The target is a bacterial sugar phosphate isomerase/epimerase family protein.

Target sequence: MRELNLGLVIETGARYLLDPRQKHEPTLLAPSATGRARRVEFLTRCLDVCAACQGETVSFWAGVPQPGVEKNQAWDWLLEGAHQVAAAAHERGVVASLEPEPGMLVETVDDYLRLQAAVPSLRLALDTGHLLVTEEREPAAAVREFAAQIGTVALEDMRRGVHEHLPFGEGDMDVPAVLQALHAIRFSGLVCVEMSRESPRAHLMIPQALAYLRQAERQLPTA

Starting minibinder sequence: MLTVNLFEDGGRYLVVIEASVDDDEPALRILIEIENPLDPEARELIERAIREMKELFEDFLRRR

Co-folded model of the target and the binder:
């Protein structure tokens, strides 16, 4: 029997949802313990939704330390919050995936590996476009390197070194190579197309992105 | 505000459910891939995701 869904992923930016005055605060790095606990509560509720829907994963990021927070302190708070999120995910039988984000405390896949060493159950939410921004790994190579850790993958196009979303084909992303790598590691989860930054034009950009991805998939070797 | 969009791609469907505080980027997004939107189990999943997301979103809005 075929399962109910093939993939469900929750993205958890919380824009103005937790604080009407601050875009993404509080984060797991908030200076107040109450603030950090509120972010954990929010993520735990997202894990409840994921579990109720038999979803694949909840994707979250570490956040940016506020001015005056030392990086070592921010890491300690991150580890505390990440352990709580991981425990909540385990209790619910769902996966939590941490997304490295340019400009945040966890910016690179090496930062993720440091976090994973302390919190082994956290998977990787790999945004392939962020790899073009940080230039730390070729996207297809990262897919292969992190095959065992990937919880979800986001596919988008960007120019190397520039954190700006571009229509597929206009940036530097080697989409066929990434799809080939996903095929080679037998990735069966949801591959997310990142469109939210293009909000007023999302209804136009999503069909164009899907058409481009279908063409790239046709170039893949048959299994 | 809560929006639901359905996109078709080669016999598969992507359902995008978004909850937004303002009219810019969403605070929450649920992405669901399904094979057949007429399947009662797929419809039940989508309805459950909407209900669960709405309850979570409205609860946090009220308490901020």
């Amino acid at each position: 029997m075929r399962e109910l869904n093939l993939g469900l992923v929750i993205e958890t930016g919380a824009r103005y949802l937790l604080d009407p005055r601050q875009k993404h605060e509080p984060t797991l790095l908030a200076p107040s313990a109450t603030g950090r606990a509120r972010r954990v509560e929010f993520l735990t509720r997202c894990l409840d939704v994921c579990a109720a829907c038999q979803g694949e994963t909840v994707s979250f990021w570490a956040g940016v330390p506020q001015p005056g927070v030392e990086k070592n302190q921010a890491w300690d708070w991150l580890l505390e919050g990440a352990h709580q999120v991981a425990a909540a995910a385990h209790e619910r039988g769902v996966v939590a995936s941490l997304e490295p984000e340019p400009g945040m405390l966890v910016e690179t896949v090496d930062d993720y590996l440091r976090l994973q060493a302390a919190v082994p159950s956290l998977r990787l939410a790999l945004d392939t476009g962020h790899l073009l921004v940080t230039e730390e790994r070729e996207p297809a190579a990262a897919v292969r390197e992190f095959a065992a850790q990937i919880g979800t993958v986001a596919l988008e196009d960007m120019r190397r070194g520039v954190h700006e979303h571009l229509p597929f084909g206009e940036g530097d992303m080697d989409v066929p190579a990434v799809l080939q790598a996903l095929h080679a590691i037998r990735f069966s989860g949801l591959v997310c197309v990142e469109m939210s930054r293009e909000s007023p034009r999302a209804h136009l950009m999503i069909p164009q992105a899907l058409a481009y991805l279908r063409q790239a998939e046709r170039q893949l070797p048959t299994a | 505000m809560l929006t639901v969009n359905l996109f078709e791609d080669g016999g598969r469907y992507l359902v995008v459910i978004e909850a937004s505080v303002d009219d810019d980027e969403p605070a929450l997004r649920i992405l669901i891939e399904i094979e057949n939107p007429l399947d009662p189990e797929a419809r039940e999943l989508i309805e459950r995701a909407i209900r669960e997301m709405k309850e979570l979103f409205e609860d946090f809005l009220r308490r901020r």

All structures and outcomes here are computed predictions, with no measurements behind them.

## Variant 1

If we introduce p.Ala49Val and p.Glu52Asn into the binder's helix, should we expect improvement? No, expect no meaningful change from the starting design.

The new valine reaches target Cys53, which alanine only grazes, while Asn52 keeps target Val49 but loses target Ala52. The gain and loss may offset each other.

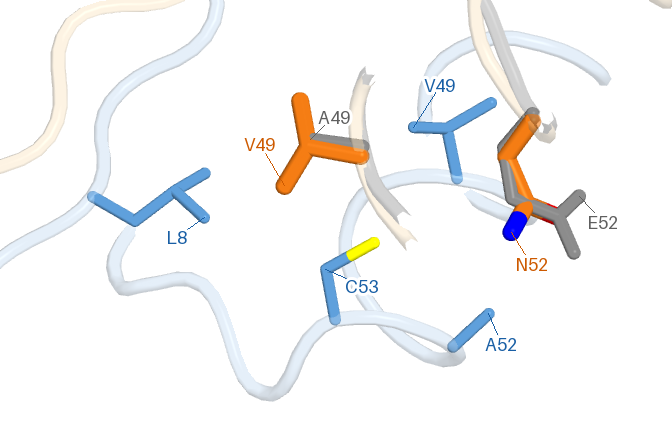
Substitutions p.Glu52Asn and p.Ala49Val, with old side chains gray, new ones orange, and target Val49, Ala52 and Cys53 blue. The close-ups each come from a single predicted structure, whose polar contacts are dashed; the text counts only contacts that most of the models share.

## Variant 2

Is the combination of p.Phe7Tyr, p.Glu25Lys and p.Asp59Gln an upgrade? No, it is predicted to be more of a sidegrade.

Either ring at binder position 7 rests on target Ile206. Loop residue 25 trades a salt bridge with target Arg197 for contact with target Arg15, and helix residue 59 holds target Arg45 by a hydrogen bond instead of a salt bridge. Neither charge pair seems essential.

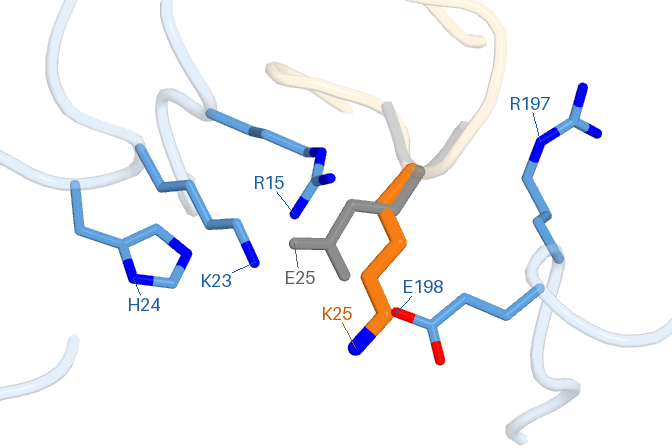
Substitution p.Glu25Lys near target Arg15, Arg197 and Glu198.

## Variant 3

Do p.Leu45Ile and p.Phe60Tyr push the predicted affinity up or down? Neither direction, it seems.

In the binder's helix, Ile45 stays on target Cys53 and shifts from target Asn5 to Leu6. Tyr60 occupies phenylalanine's site among target Leu17, Leu18, Arg38 and Phe42, losing Arg45 but adding hydrogen bonds to target Glu41 and the Phe42 backbone. These may only repay the cost of taking a hydroxyl out of water.

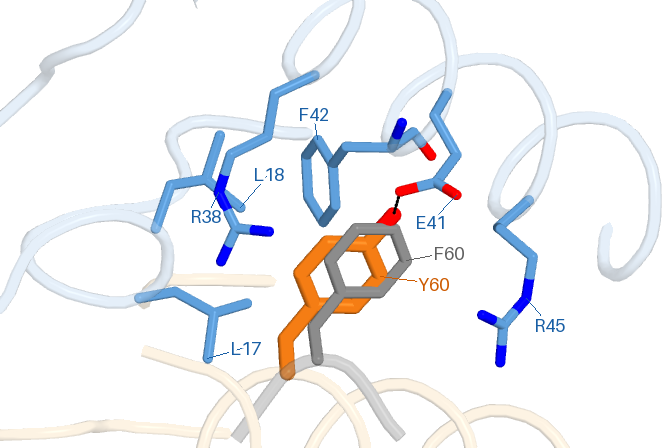
Substitution p.Phe60Tyr among target Leu17, Glu41, Phe42 and Arg45.

## Variant 4

Is the version with p.Val21Ile, p.Glu35Asp and p.Leu45Tyr a better binder than the running best? No, it is predicted to be poorer.

Binder Ile21 retains target Tyr16 and Leu17, but the shorter Asp35 loses a salt bridge to target Arg2 and contact with target Leu6. Binder Tyr45 leaves target Asn5, reaches Leu6 and Leu8, and hydrogen-bonds to the Cys53 backbone. Extra bulk at 21 or 45 could be responsible, though no substitution is isolated.

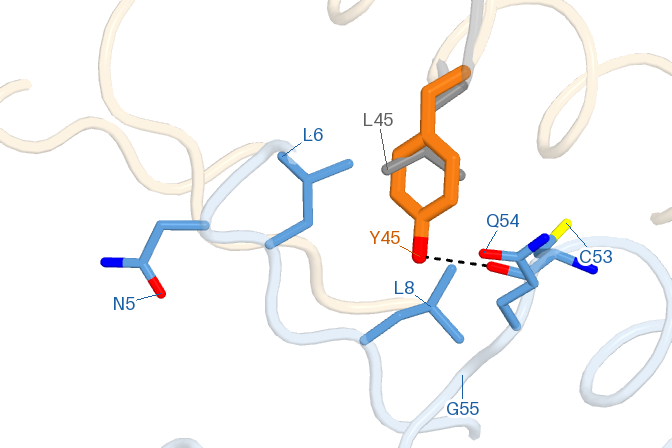
Substitution p.Leu45Tyr beside target Leu6, Leu8 and Cys53.

## Variant 5

Should we expect p.Asp24Asn, p.Leu28Glu and p.Arg64Leu to improve the binder? No, expect a large decline.

Neutralizing binder Asp24 removes its salt bridge to target Arg15. Binder Leu64 gains target Leu17 and Leu18 but gives up a hydrogen bond to the Tyr16 backbone. On the binder's third strand, Glu28 hydrogen-bonds to the backbone of target Gly13 and Ala14, yet brings a charge against target Phe42. Burying that charge and losing the salt bridge are both plausible costs.

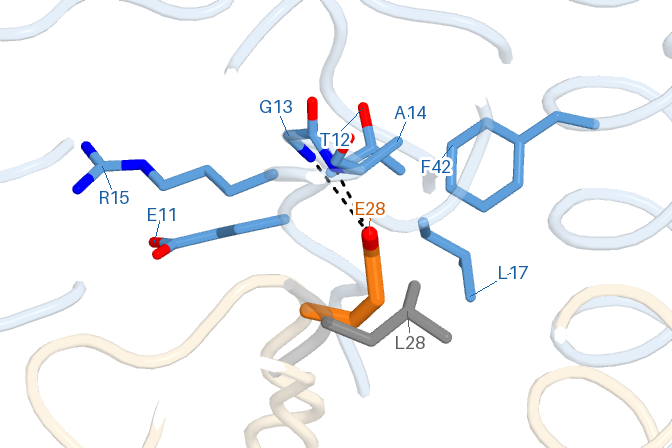
Substitution p.Leu28Glu with target Thr12, Gly13, Ala14 and Phe42.

## Variant 6

Is p.Leu2Ile with p.Asp9Val an upgrade? No, the prediction is a sidegrade.

Both lie on the binder's first strand, where position 2 makes no lasting target contact with either side chain. Val9 keeps target Leu210 and leans against target Arg214 in place of aspartate's salt bridge, so nonpolar contact may compensate.

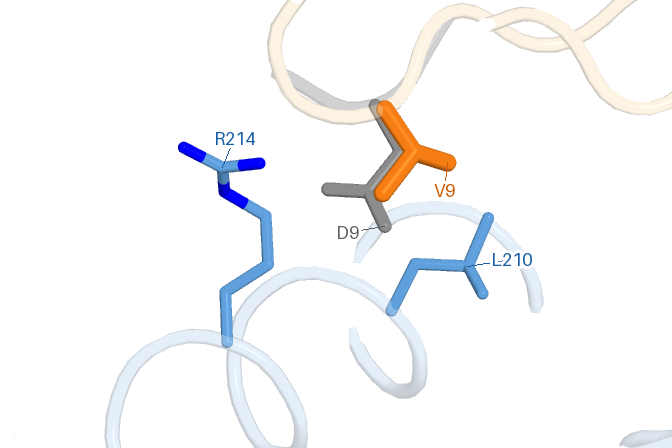
Substitution p.Asp9Val beside target Leu210 and Arg214.

## Variant 7

Which way do p.Val21Thr and p.Leu28Phe move the computed affinity? Down.

Binder Thr21 retains target Tyr16 and Leu17 and adds a hydrogen bond to the Arg15 backbone. Binder Phe28 keeps target Phe42 while exchanging Thr12 for Leu17, and neighboring binder residues 27 and 29 lose some contact. A hydroxyl may suit the nonpolar site at 21 poorly, or the ring may crowd the strand.

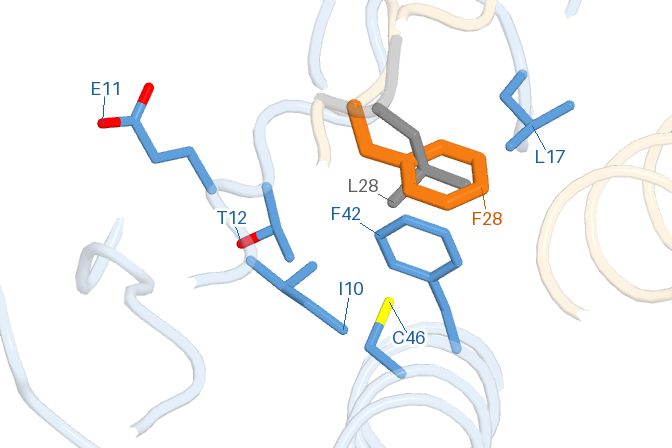
Substitution p.Leu28Phe among target Thr12, Leu17 and Phe42.

## Variant 8

Does the version with p.Val21Phe, p.Leu45Ile and p.Phe60Tyr bind better than the running best? No, it is modelled as a far poorer binder.

The last two substitutions are neutral together in variant 3, which points to p.Val21Phe, at least in this combination. The ring still meets target Tyr16 and Leu17, but binder Asp22 no longer lies against target Arg15, and binder Leu61 loses target Leu17. Its bulk probably displaces nearby residues.

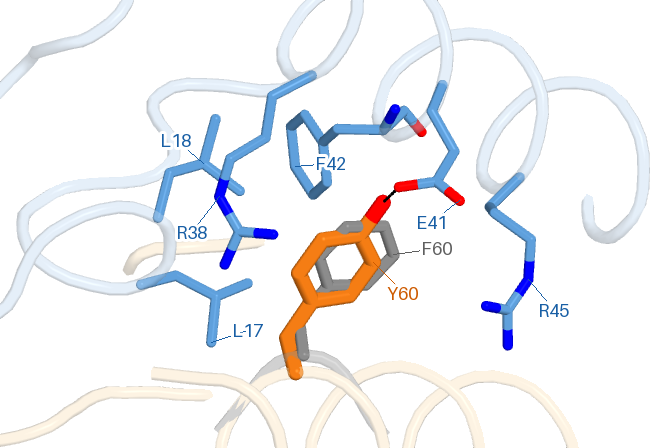
Substitution p.Phe60Tyr with target Leu17, Leu18, Glu41 and Phe42.

## Variant 9

If we make p.Leu28Ile, p.Leu31Ile and p.Phe60Tyr, should the binder improve? No, expect about the same result.

Binder Ile28 keeps target Phe42 and swaps Thr12 for Leu17. Binder Ile31 preserves the backbone hydrogen bond to target Val9 and adds target Leu190 alongside Cys192, while Tyr60 repeats its earlier hydrogen bonds. These conservative changes apparently leave the strand pairing intact.

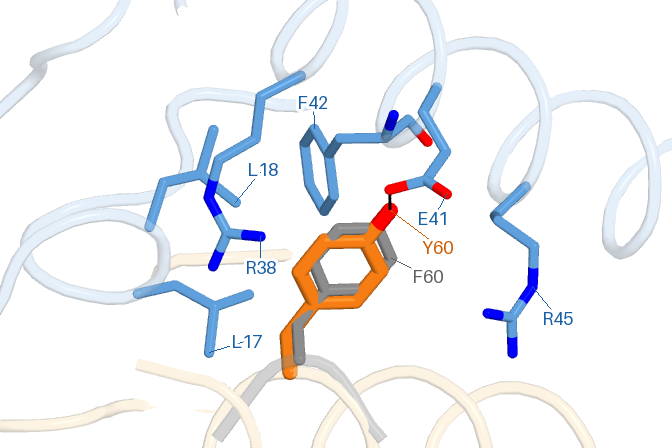
Substitution p.Phe60Tyr near target Arg38, Glu41 and Phe42.

## Variant 10

Does p.Asp9Val with p.Glu41Ala amount to an upgrade? No, it is a predicted sidegrade.

Binder Val9 again replaces the salt bridge to target Arg214 with simple contact. In the helix, Ala41 touches target Leu4 as glutamate does, suggesting that this contact needs no long, charged side chain.

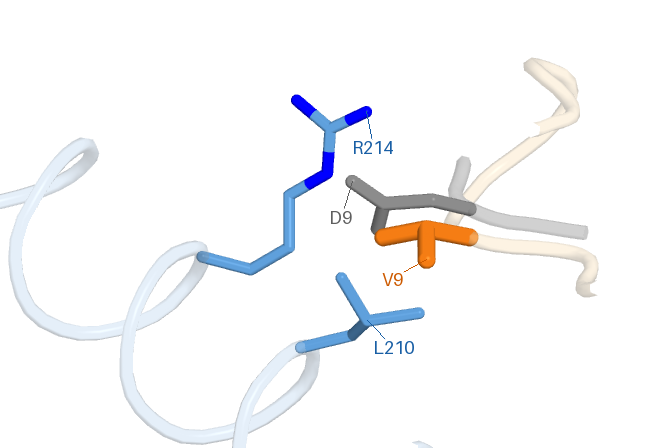
Substitution p.Asp9Val with target Leu210 and Arg214.

## Variant 11

Do p.Leu28Met and p.Glu35Leu raise or lower the expected affinity? Neither, it seems, so the starting design remains the running best.

Binder Met28 leaves target Thr12 and Phe42 for Ile10 and Cys46, another nonpolar surface that a flexible chain can plausibly fit. Binder Leu35 gives up target Leu6 and the Arg2 salt bridge for Leu4 and Asn5. Losing that bridge is therefore unlikely to explain variant 4 alone.

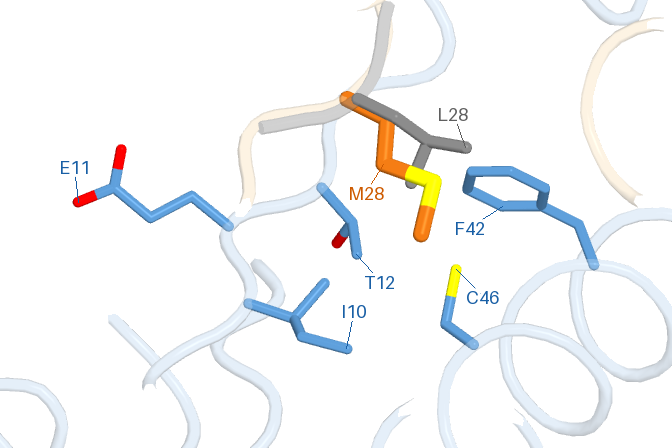
Substitution p.Leu28Met among target Ile10, Thr12, Phe42 and Cys46.

## Variant 12

Is the version with p.Asp9Asn and p.Leu28Ile a better binder than the running best? Yes, it is predicted to be better, and both substitutions are carried forward.

Binder Asn9 keeps target Leu210 without the Arg214 salt bridge. Binder Ile28 moves from target Thr12 to Leu17 while retaining Phe42, perhaps a better hydrophobic fit. However, it makes those same contacts in neutral variant 9, so they do not fully explain the gain, and the credit belongs to the pair.

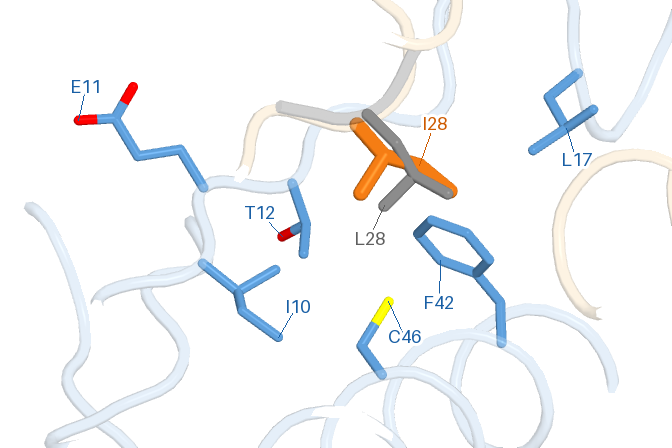
Substitution p.Leu28Ile among target Thr12, Leu17 and Phe42.

## Variant 13

If we add p.Glu18Asp, p.Glu33Asp and p.Glu35Pro, should we expect the binder to improve? Yes, improvement is expected, and all three join the running best.

Binder position 18 has no stable target contact before or after. Asp33 preserves the backbone hydrogen bond to target Gly7 and contact with target Leu190. Pro35 settles against target Leu6, which glutamate only brushes in variant 12. Elsewhere, binder Leu45 gains target Leu8, and target Glu11 gains binder Leu31 while losing its salt bridge with binder Arg29. Proline may steady the loop following the paired strand, but its contribution is not isolated.

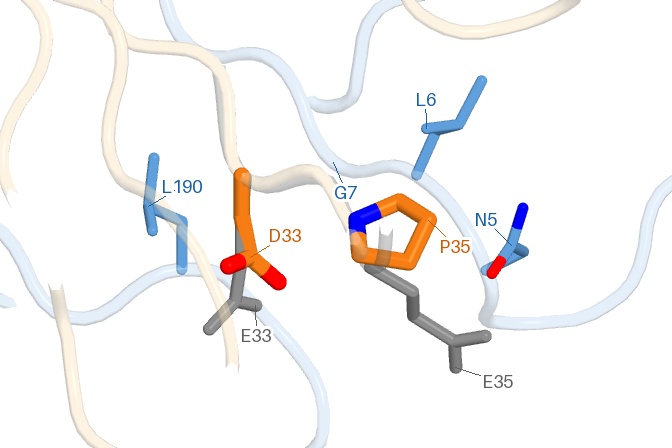
Substitutions p.Glu33Asp and p.Glu35Pro beside target Leu6, Gly7 and Leu190.

## Variant 14

Is the set p.Arg12Tyr, p.Glu41Asp and p.Phe60His an upgrade? No, it is a predicted downgrade.

Binder Tyr12 touches target Arg214 but forfeits arginine's hydrogen bond to the target Asn5 backbone. Binder Asp41 loses target Leu6, and His60 no longer reaches target Arg38 or Glu41. The smaller, more polar ring may fill its site less well, although any of these losses could matter.

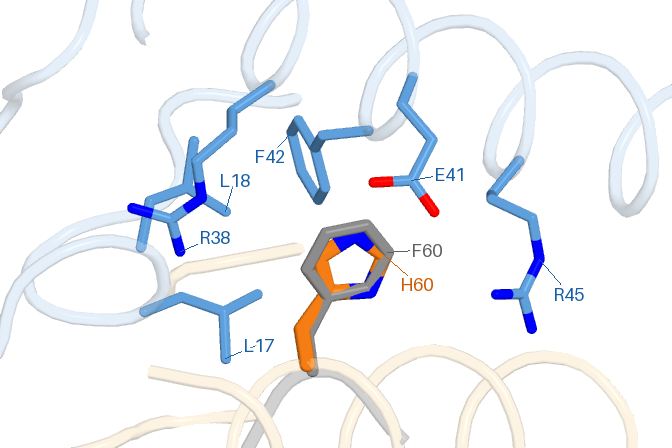
Substitution p.Phe60His among target Leu17, Arg38, Glu41 and Phe42.

## Variant 15

Do p.Glu52Gln, p.Met53Ile and p.Leu56Tyr push the modelled affinity up or down? Down, by a wide margin.

Binder helix positions 52 and 53 keep their contacts. Tyr56 stays on target Arg45 but abandons Phe42 and Cys46 for Asp48 and Val49. Binder Ile28 also loses target Leu17, and binder Phe60 loses target Arg38. Tyrosine is probably too large for leucine's niche, though the accompanying substitutions could also disturb the helix.

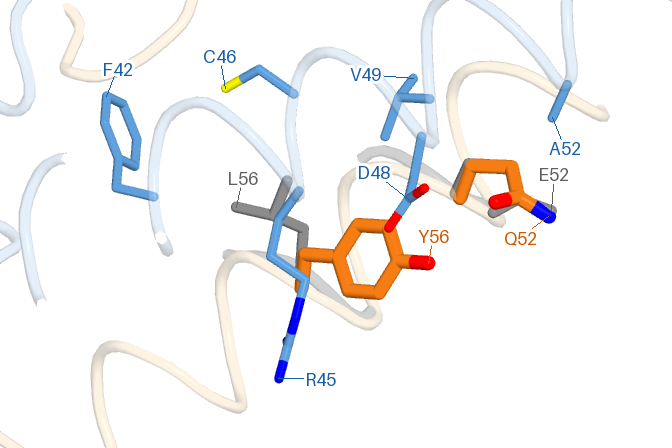
Substitutions p.Leu56Tyr and p.Glu52Gln facing target Phe42, Cys46, Asp48 and Val49.

## What the predictions favor

The overall best is variant 13, which carries p.Asp9Asn, p.Glu18Asp, p.Leu28Ile, p.Glu33Asp and p.Glu35Pro. It ranks above the starting design, and its interface is confidently predicted.

Final sequence: MLTVNLFENGGRYLVVIDASVDDDEPAIRILIDIPNPLDPEARELIERAIREMKELFEDFLRRR

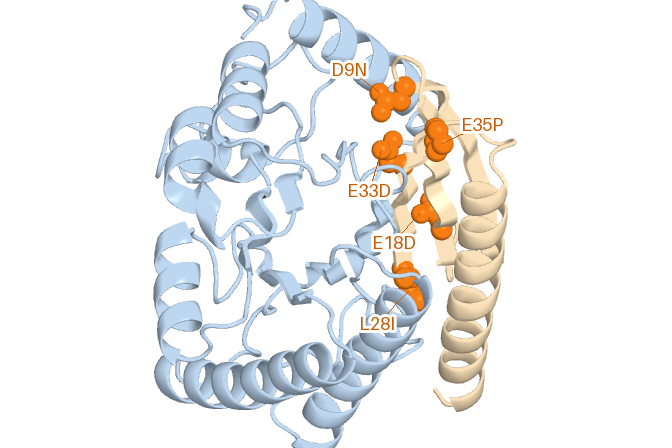
The final complex, with the target pale blue, the binder pale orange and side chains that differ from the start as orange spheres.

The predictions favor a binder strand, residues 27 to 33, that pairs with the target backbone between Gly7 and Ala14 and presents aliphatic side chains at 28, 30, 31 and 32. Alongside it, the binder's helix places Leu56 and Phe60 against target Phe42, with tyrosine also tolerated at 60. A binder loop sets compact Val21 against target Tyr16 and Leu17, and offers Asp22 and Asp24 to target Arg15.

The gains come in groups on the binder: Asn9 with Ile28, then Asp18 and Asp33 with Pro35. Salt bridges from binder positions 9, 25, 35 and 59 appear dispensable.

The clearest thing to avoid is phenylalanine at binder position 21, where isoleucine and threonine also appear only in poorer variants. With less certainty, because other substitutions accompany them, the predictions disfavor glutamate or phenylalanine at 28, tyrosine at 45 or 56, histidine at 60, and removing the negative charge at 24.